The target is a DUF6092 family protein from Bacillales, or possibly one domain of it, and the binder is a 73-residue miniprotein.

Target sequence: MTTSDTGNDRNQCSTREDEREKLRDFVAYTLTSARGLYREPLSYGPMRMVDALEKALALIASCGLSDPTMDATLGIIRENRWRAGTDPVGFAKALDDATVQLVRITVADEENS

Starting binder, the first parent sequence: MSEIDEELEEEFEDLIEELEELEEETSDPADKLELYYQIQHFRDVVEDPDLNNEHMKFLIEHVRHYLEEFRSQ

All the structures here are computed models, and whether an edit helped or hurt binding was also calculated, never tested at the bench.

## Trial 1

Three edits fell on the binder's helix 3: phenylalanine 58 to glutamine, tyrosine 66 to serine, and phenylalanine 70 to leucine. Phe58 had packed against Tyr44, Trp82 and Gly85 of the target, while Tyr66 and Phe70 had both lain against its Arg39.

The calculation disfavored the set, so the parent sequence stayed. Gln58 kept only Trp82, and Ser66 and Leu70 held no lasting contact. The likely reason is the loss of aromatic surface, though the three edits can't be separated.

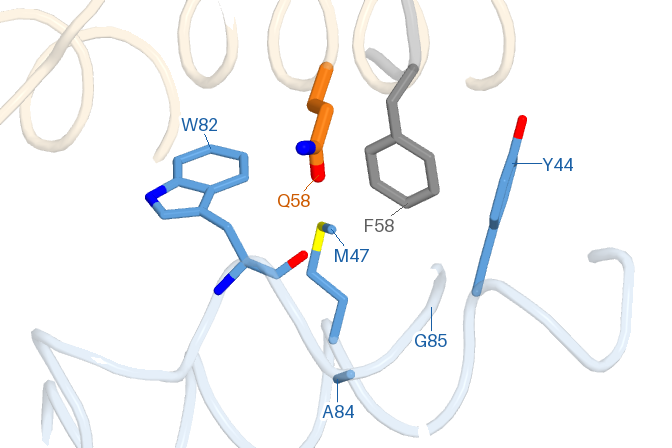
Close-up of phenylalanine 58 to glutamine, with the old side chain in gray, the new one in orange, and target residues including Tyr44, Trp82 and Gly85 in blue. Dashes in these pictures mark polar contacts in a single prediction; the text follows the consensus of the predictions, so the two can differ.

## Trial 2

Two edits on helix 3 came next: histidine 55 to phenylalanine and phenylalanine 58 to tyrosine. His55 had rested on the target's Trp82, and Phe58 was still in its original place against Tyr44, Trp82 and Gly85.

This was a predicted gain, and both edits were carried forward. Phe55 reached the target's Met47 as well as Trp82, and Tyr58 kept Tyr44 and Gly85. A larger nonpolar ring at 55 probably suited that greasy patch, but the trial doesn't show how much each edit contributed.

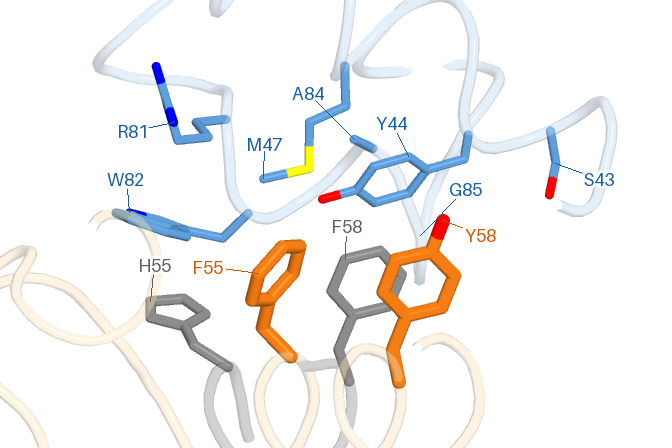
Close-up of histidine 55 to phenylalanine and phenylalanine 58 to tyrosine, near Tyr44, Met47 and Trp82 of the target.

## Trial 3

The edits were histidine 41 to tyrosine, on helix 2, and histidine 65 to valine, on helix 3. His41 had hydrogen-bonded to the target's Tyr44 and Asp51 and packed on Arg48. His65 had sat against Glu40 and Pro41.

The pair was disfavored, and the parent sequence was kept. Tyr41 still packed on Arg48 and Asp51 and added Tyr29, but its hydrogen bonds were gone. Val65 kept only Pro41. Lost polar contacts at 41 may explain the result, with valine's smaller reach at 65 a possible part of it.

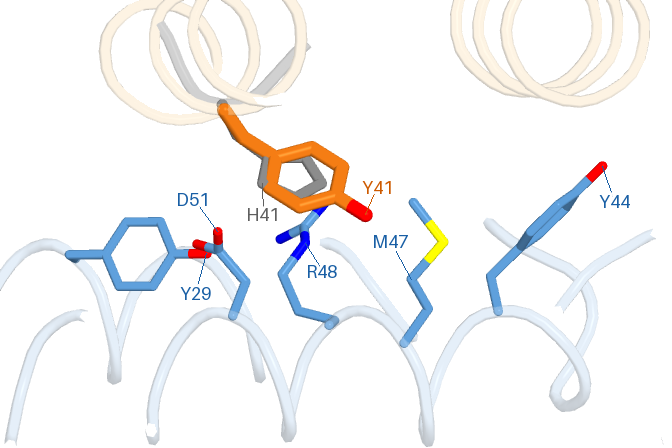
Close-up of histidine 41 to tyrosine, with Tyr29, Tyr44, Arg48 and Asp51 of the target.

## Trial 4

Alanine 30 to proline, on helix 2, was paired with tyrosine 58 to asparagine, on helix 3. Ala30 had used its backbone to hydrogen-bond the target's Arg35, and Tyr58 had covered Tyr44 and Gly85.

A predicted loss followed, and neither edit was kept. Pro30 retained its backbone bond. Asn58 touched Gly85 and Thr86 but no longer Tyr44, which suggests that the missing aromatic ring mattered, although proline's own effect remains unknown.

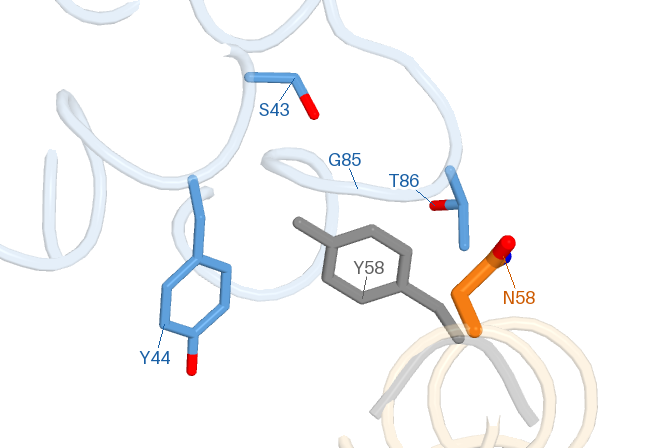
Close-up of tyrosine 58 to asparagine, with Ser43, Tyr44, Gly85 and Thr86 of the target.

## Trial 5

These edits were small: leucine 33 to methionine on helix 2 and leucine 59 to valine on helix 3. Leu33 had packed on the target's Thr32, and Leu59 had only grazed Tyr44.

Even so, the calculation disfavored them, and the parent sequence stood. Met33 still covered Thr32, while Val59 lost its slight touch on Tyr44. Valine is shorter than leucine, which may be the cause, but the contacts explain little here.

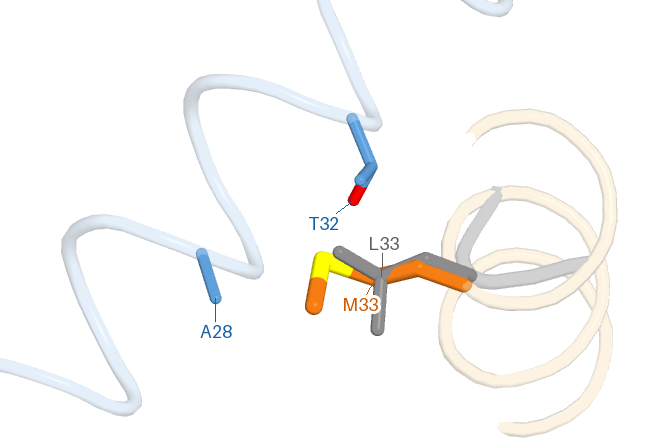
Close-up of leucine 33 to methionine, with Ala28 and Thr32 of the target.

## Trial 6

Glutamate 34 to lysine, on helix 2, was joined by glutamate 69 to phenylalanine, on helix 3. Glu34 had formed salt bridges with the target's Arg35 and Arg39 and packed on Thr32 and Gly36. Glu69 had lain along Arg39.

The result was a large predicted loss, and the parent sequence was retained. The model no longer settled on one way of docking, so no new contacts can be read from it. Lysine would place positive charge beside two arginines, a plausible reason for the collapse, though the phenylalanine was never tried apart from it.

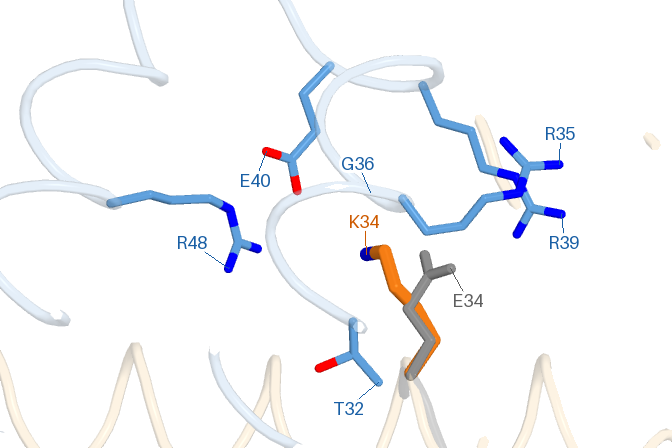
Close-up of glutamate 34 to lysine, with Thr32, Arg35, Gly36 and Arg39 among the target residues.

## Trial 7

Aspartate 28 to serine, in the loop before helix 2, came with histidine 62 to valine, on helix 3. Asp28 had formed a salt bridge with the target's Arg35. His62 had hydrogen-bonded to Glu40 and packed on it and on Tyr44.

The calculation favored this pair, and both edits joined the parent sequence. Ser28 made no lasting contact, while Val62 settled against Pro41 and Tyr44. A nonpolar side chain probably fits those two neighbors well. Asp28's salt bridge was evidently expendable in this combination.

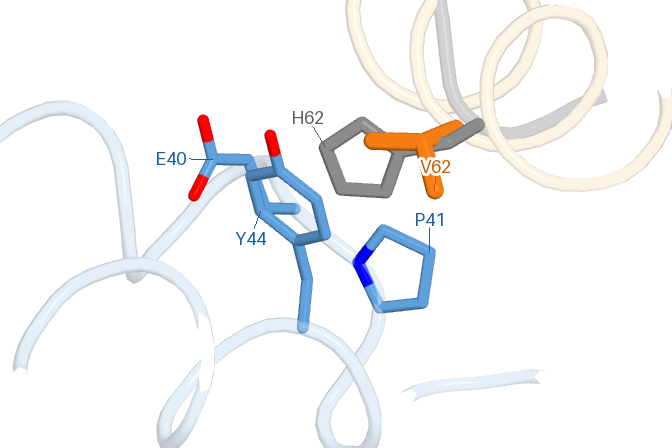
Close-up of histidine 62 to valine, with Glu40, Pro41 and Tyr44 of the target.

## Trial 8

Three edits were made: leucine 51 to proline, in the loop between helices 2 and 3, and valine 62 to isoleucine and glutamate 69 to lysine, both on helix 3. Leu51 had packed on the target's Trp82, Val62 on Pro41 and Tyr44, and Glu69 on Arg39.

The prediction hardly moved, and the parent sequence was left as it was. Pro51 lost Trp82, as did several neighbors, but Ile62 and Lys69 touched the same residues as before. Valine and isoleucine are close in character, which may be why that swap was tolerated. Opposing effects could also be hidden in the total.

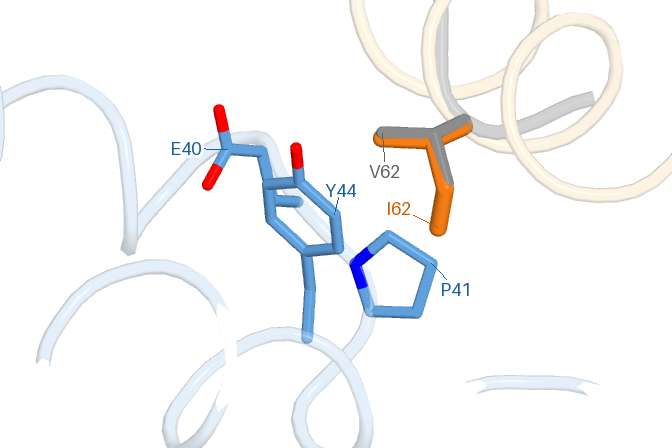
Close-up of valine 62 to isoleucine, with Glu40, Pro41 and Tyr44 of the target.

## Trial 9

Aspartate 50 to glutamate, in the same loop, was combined with histidine 65 to glutamine, on helix 3. Asp50 had packed on the target's Trp82 and hydrogen-bonded to it through its own backbone. His65 had rested on Glu40 and Pro41.

The calculation put this level with the parent sequence, which did not change. Glu50 kept the packing but not the backbone bond, and Gln65 kept Pro41 alone. Both replacements stayed polar, perhaps enough to limit the harm.

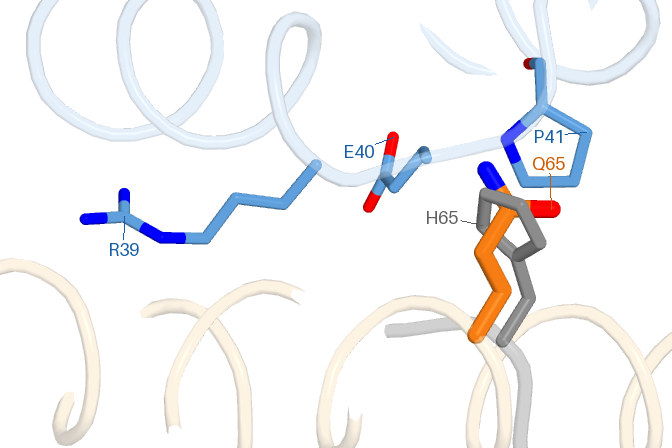
Close-up of histidine 65 to glutamine, with Arg39, Glu40 and Pro41 of the target.

## Trial 10

Two helix 3 residues became serine: leucine 59 and glutamate 69. Leu59 now packed on the target's Tyr44, and Glu69 still lay along Arg39.

That was a predicted loss, and the edits were dropped. Ser59 made no steady contact, whereas Ser69 stayed near Arg39. Serine is small and polar, so lost nonpolar cover at 59 is one likely cause; lost negative charge at 69 is another.

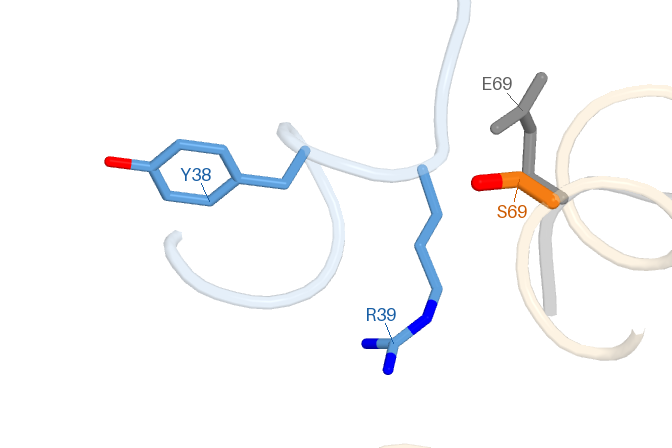
Close-up of glutamate 69 to serine, with Tyr38 and Arg39 of the target.

## Trial 11

The edits were leucine 33 to phenylalanine on helix 2, with phenylalanine 55 to leucine and glutamate 69 to aspartate on helix 3. Leu33 had covered the target's Thr32, Phe55 had covered Met47 and Trp82, and Glu69 had touched Arg39.

Together they were disfavored, and the parent sequence held. Phe33 added Ala28, and Asp69 gained a salt bridge with Arg39, yet Leu55 lost Met47. The smaller, non-aromatic side chain at 55 may have outweighed those additions.

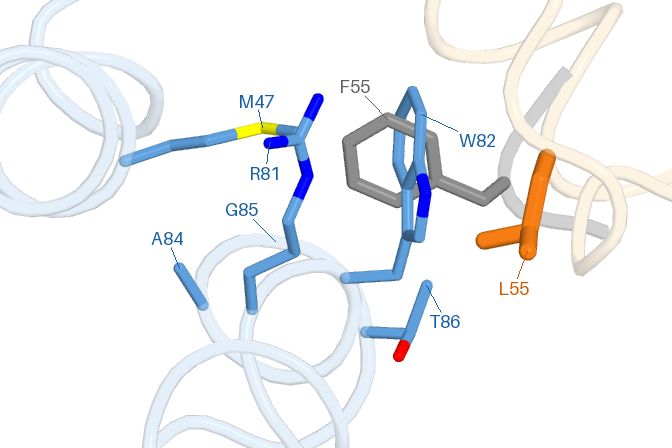
Close-up of phenylalanine 55 to leucine, with Met47, Trp82 and Gly85 among the target residues.

## Trial 12

Glutamine 38 to serine and glutamine 40 to arginine, on helix 2, were joined by histidine 65 to glutamine, on helix 3. Gln38 had hydrogen-bonded to the target's Glu40 and Arg48, the binder's Gln40 had touched nothing steadily, and His65 had packed on Glu40 and Pro41.

Here came a predicted gain, and all three edits were carried forward. Ser38 gave up nearly all its contact. Arg40 formed a salt bridge with the target's Asp25, and Gln65 hydrogen-bonded to the backbone of Arg39 while keeping Pro41. The new pairing of opposite charges is a likely contributor, but no trial isolated it.

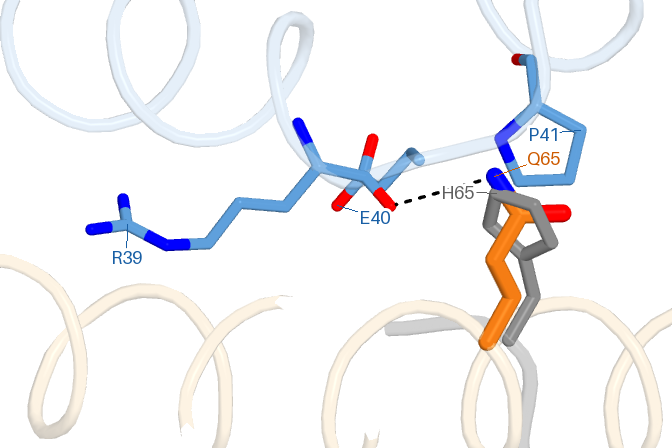
Close-up of histidine 65 to glutamine, with Arg39, Glu40 and Pro41 of the target.

## Trial 13

Phenylalanine 42 to isoleucine, on helix 2, came with glutamate 54 to histidine and glutamine 65 to tryptophan, on helix 3. Phe42 had packed on the target's Tyr44, Glu54 on Thr86, and Gln65 had held Pro41 and the backbone of Arg39.

The set was strongly disfavored, and the parent sequence survived. With no dependable docked model, the new contacts are unknown. Tryptophan's bulk at 65 may have been hard to fit, but any of the three could be to blame.

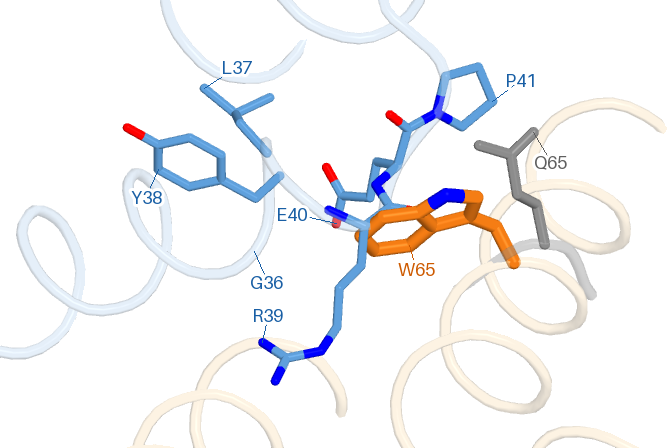
Close-up of glutamine 65 to tryptophan, laid onto the earlier design's pose, with Arg39, Glu40 and Pro41 among the target residues.

## Trial 14

Near the end of the binder, phenylalanine 70 to methionine was paired with serine 72 to alanine. Phe70 had packed on the target's Arg39; Ser72 had made no steady contact.

The calculation saw no real difference, so the parent sequence remained. Met70 still covered Arg39, and Ala72 touched nothing. Methionine is also large and nonpolar, which probably let it stand in.

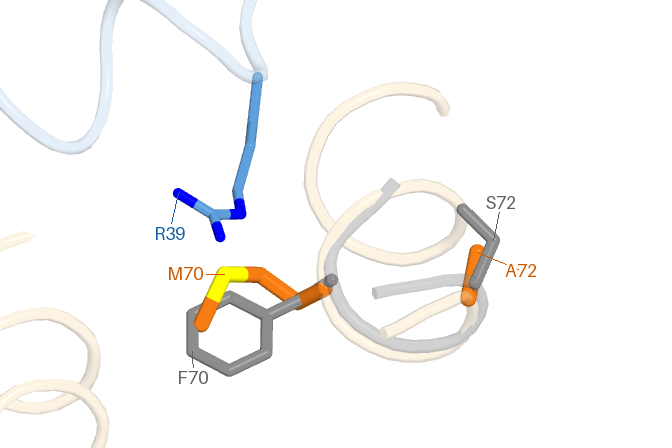
Close-up of phenylalanine 70 to methionine and serine 72 to alanine, with Arg39 of the target.

## Trial 15

Phenylalanine 42 to tyrosine, on helix 2, was tried with aspartate 50 to glutamate, in the loop. Phe42 had packed on the target's Tyr44. Asp50 had packed on Trp82 and bonded to it through its backbone.

The prediction came out even, and neither edit was adopted. Tyr42 exchanged its packing for a hydrogen bond to the target's Glu40, and Glu50 kept only the backbone bond. One contact may simply have paid for another at 42.

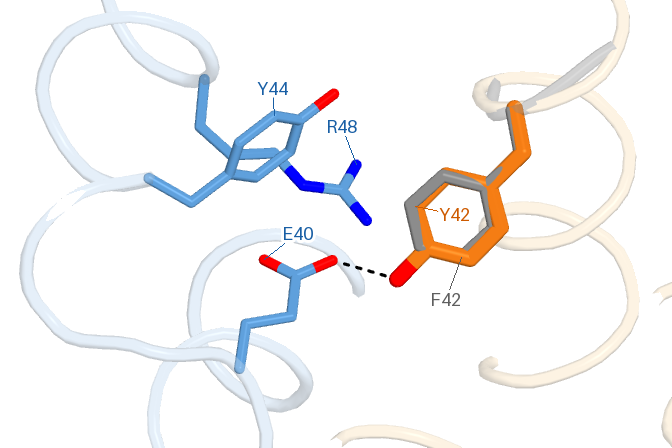
Close-up of phenylalanine 42 to tyrosine, with Glu40, Tyr44 and Arg48 of the target.

## Trial 16

Phenylalanine 42 to tyrosine returned, alongside aspartate 31 to asparagine, also on helix 2, and phenylalanine 70 to methionine on helix 3. Asp31 had formed a salt bridge with the target's Arg35, Phe42 had packed on Tyr44, and Phe70 had packed on Arg39.

Again the calculation found no clear change, and the parent sequence stayed. Asn31 swapped the salt bridge for a hydrogen bond to Arg35, Tyr42 again bonded to Glu40, and Met70 kept Arg39. Asparagine is uncharged but still polar, which may have softened the loss.

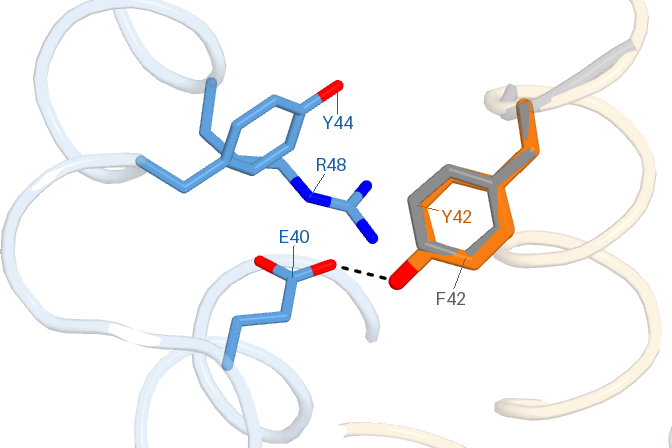
Close-up of phenylalanine 42 to tyrosine, with Glu40, Tyr44 and Arg48 of the target.

## Where the design ended

The best design overall was the parent sequence left by trial 12, with seven edits from the start and a large predicted gain over it.

Final binder: MSEIDEELEEEFEDLIEELEELEEETSSPADKLELYYSIRHFRDVVEDPDLNNEFMKYLIEVVRQYLEEFRSQ

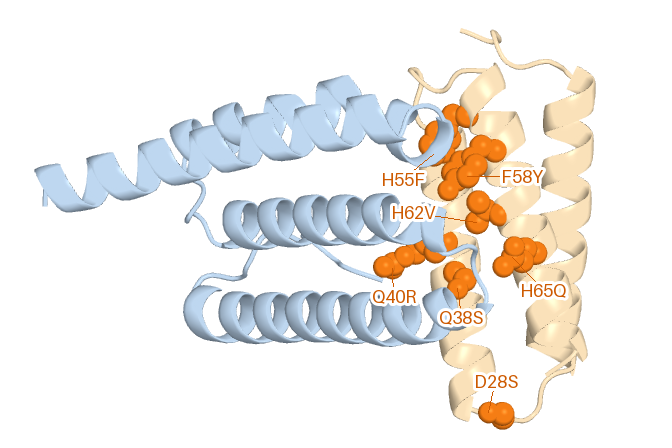
The whole final complex, with the target in pale blue, the binder in pale orange, and the side chains that differ from the start shown as orange spheres.

## What this target wants from a binder

The predictions favor aromatic side chains at 55 and 58, facing the target's Tyr44, Met47 and Trp82. Phenylalanine served at 55 and tyrosine at 58; leucine at 55, and glutamine or asparagine at 58, appeared only in sets that lost. Beside them, 62 suits a branched nonpolar residue against Pro41 and Tyr44, and leucine looks safest at 59.

On helix 2, the predictions favor keeping leucine at 33 and negative charge at 34, facing Arg35 and Arg39. Lysine at 34 is the change to avoid, with the caution that it was tested alongside another edit. Arginine at 40 is promising because the target's Asp25 offers the opposite charge. Histidine at 41 is worth keeping, and 42 accepted phenylalanine or tyrosine.

Around Arg39, glutamine suits 65, where valine and tryptophan both came in losing sets. Position 70 accepted phenylalanine or methionine. Glutamate is the safest choice at 69, though lysine there passed without clear harm in one mixed set.

Most edits traveled in company, so these are leads, best tested one residue at a time.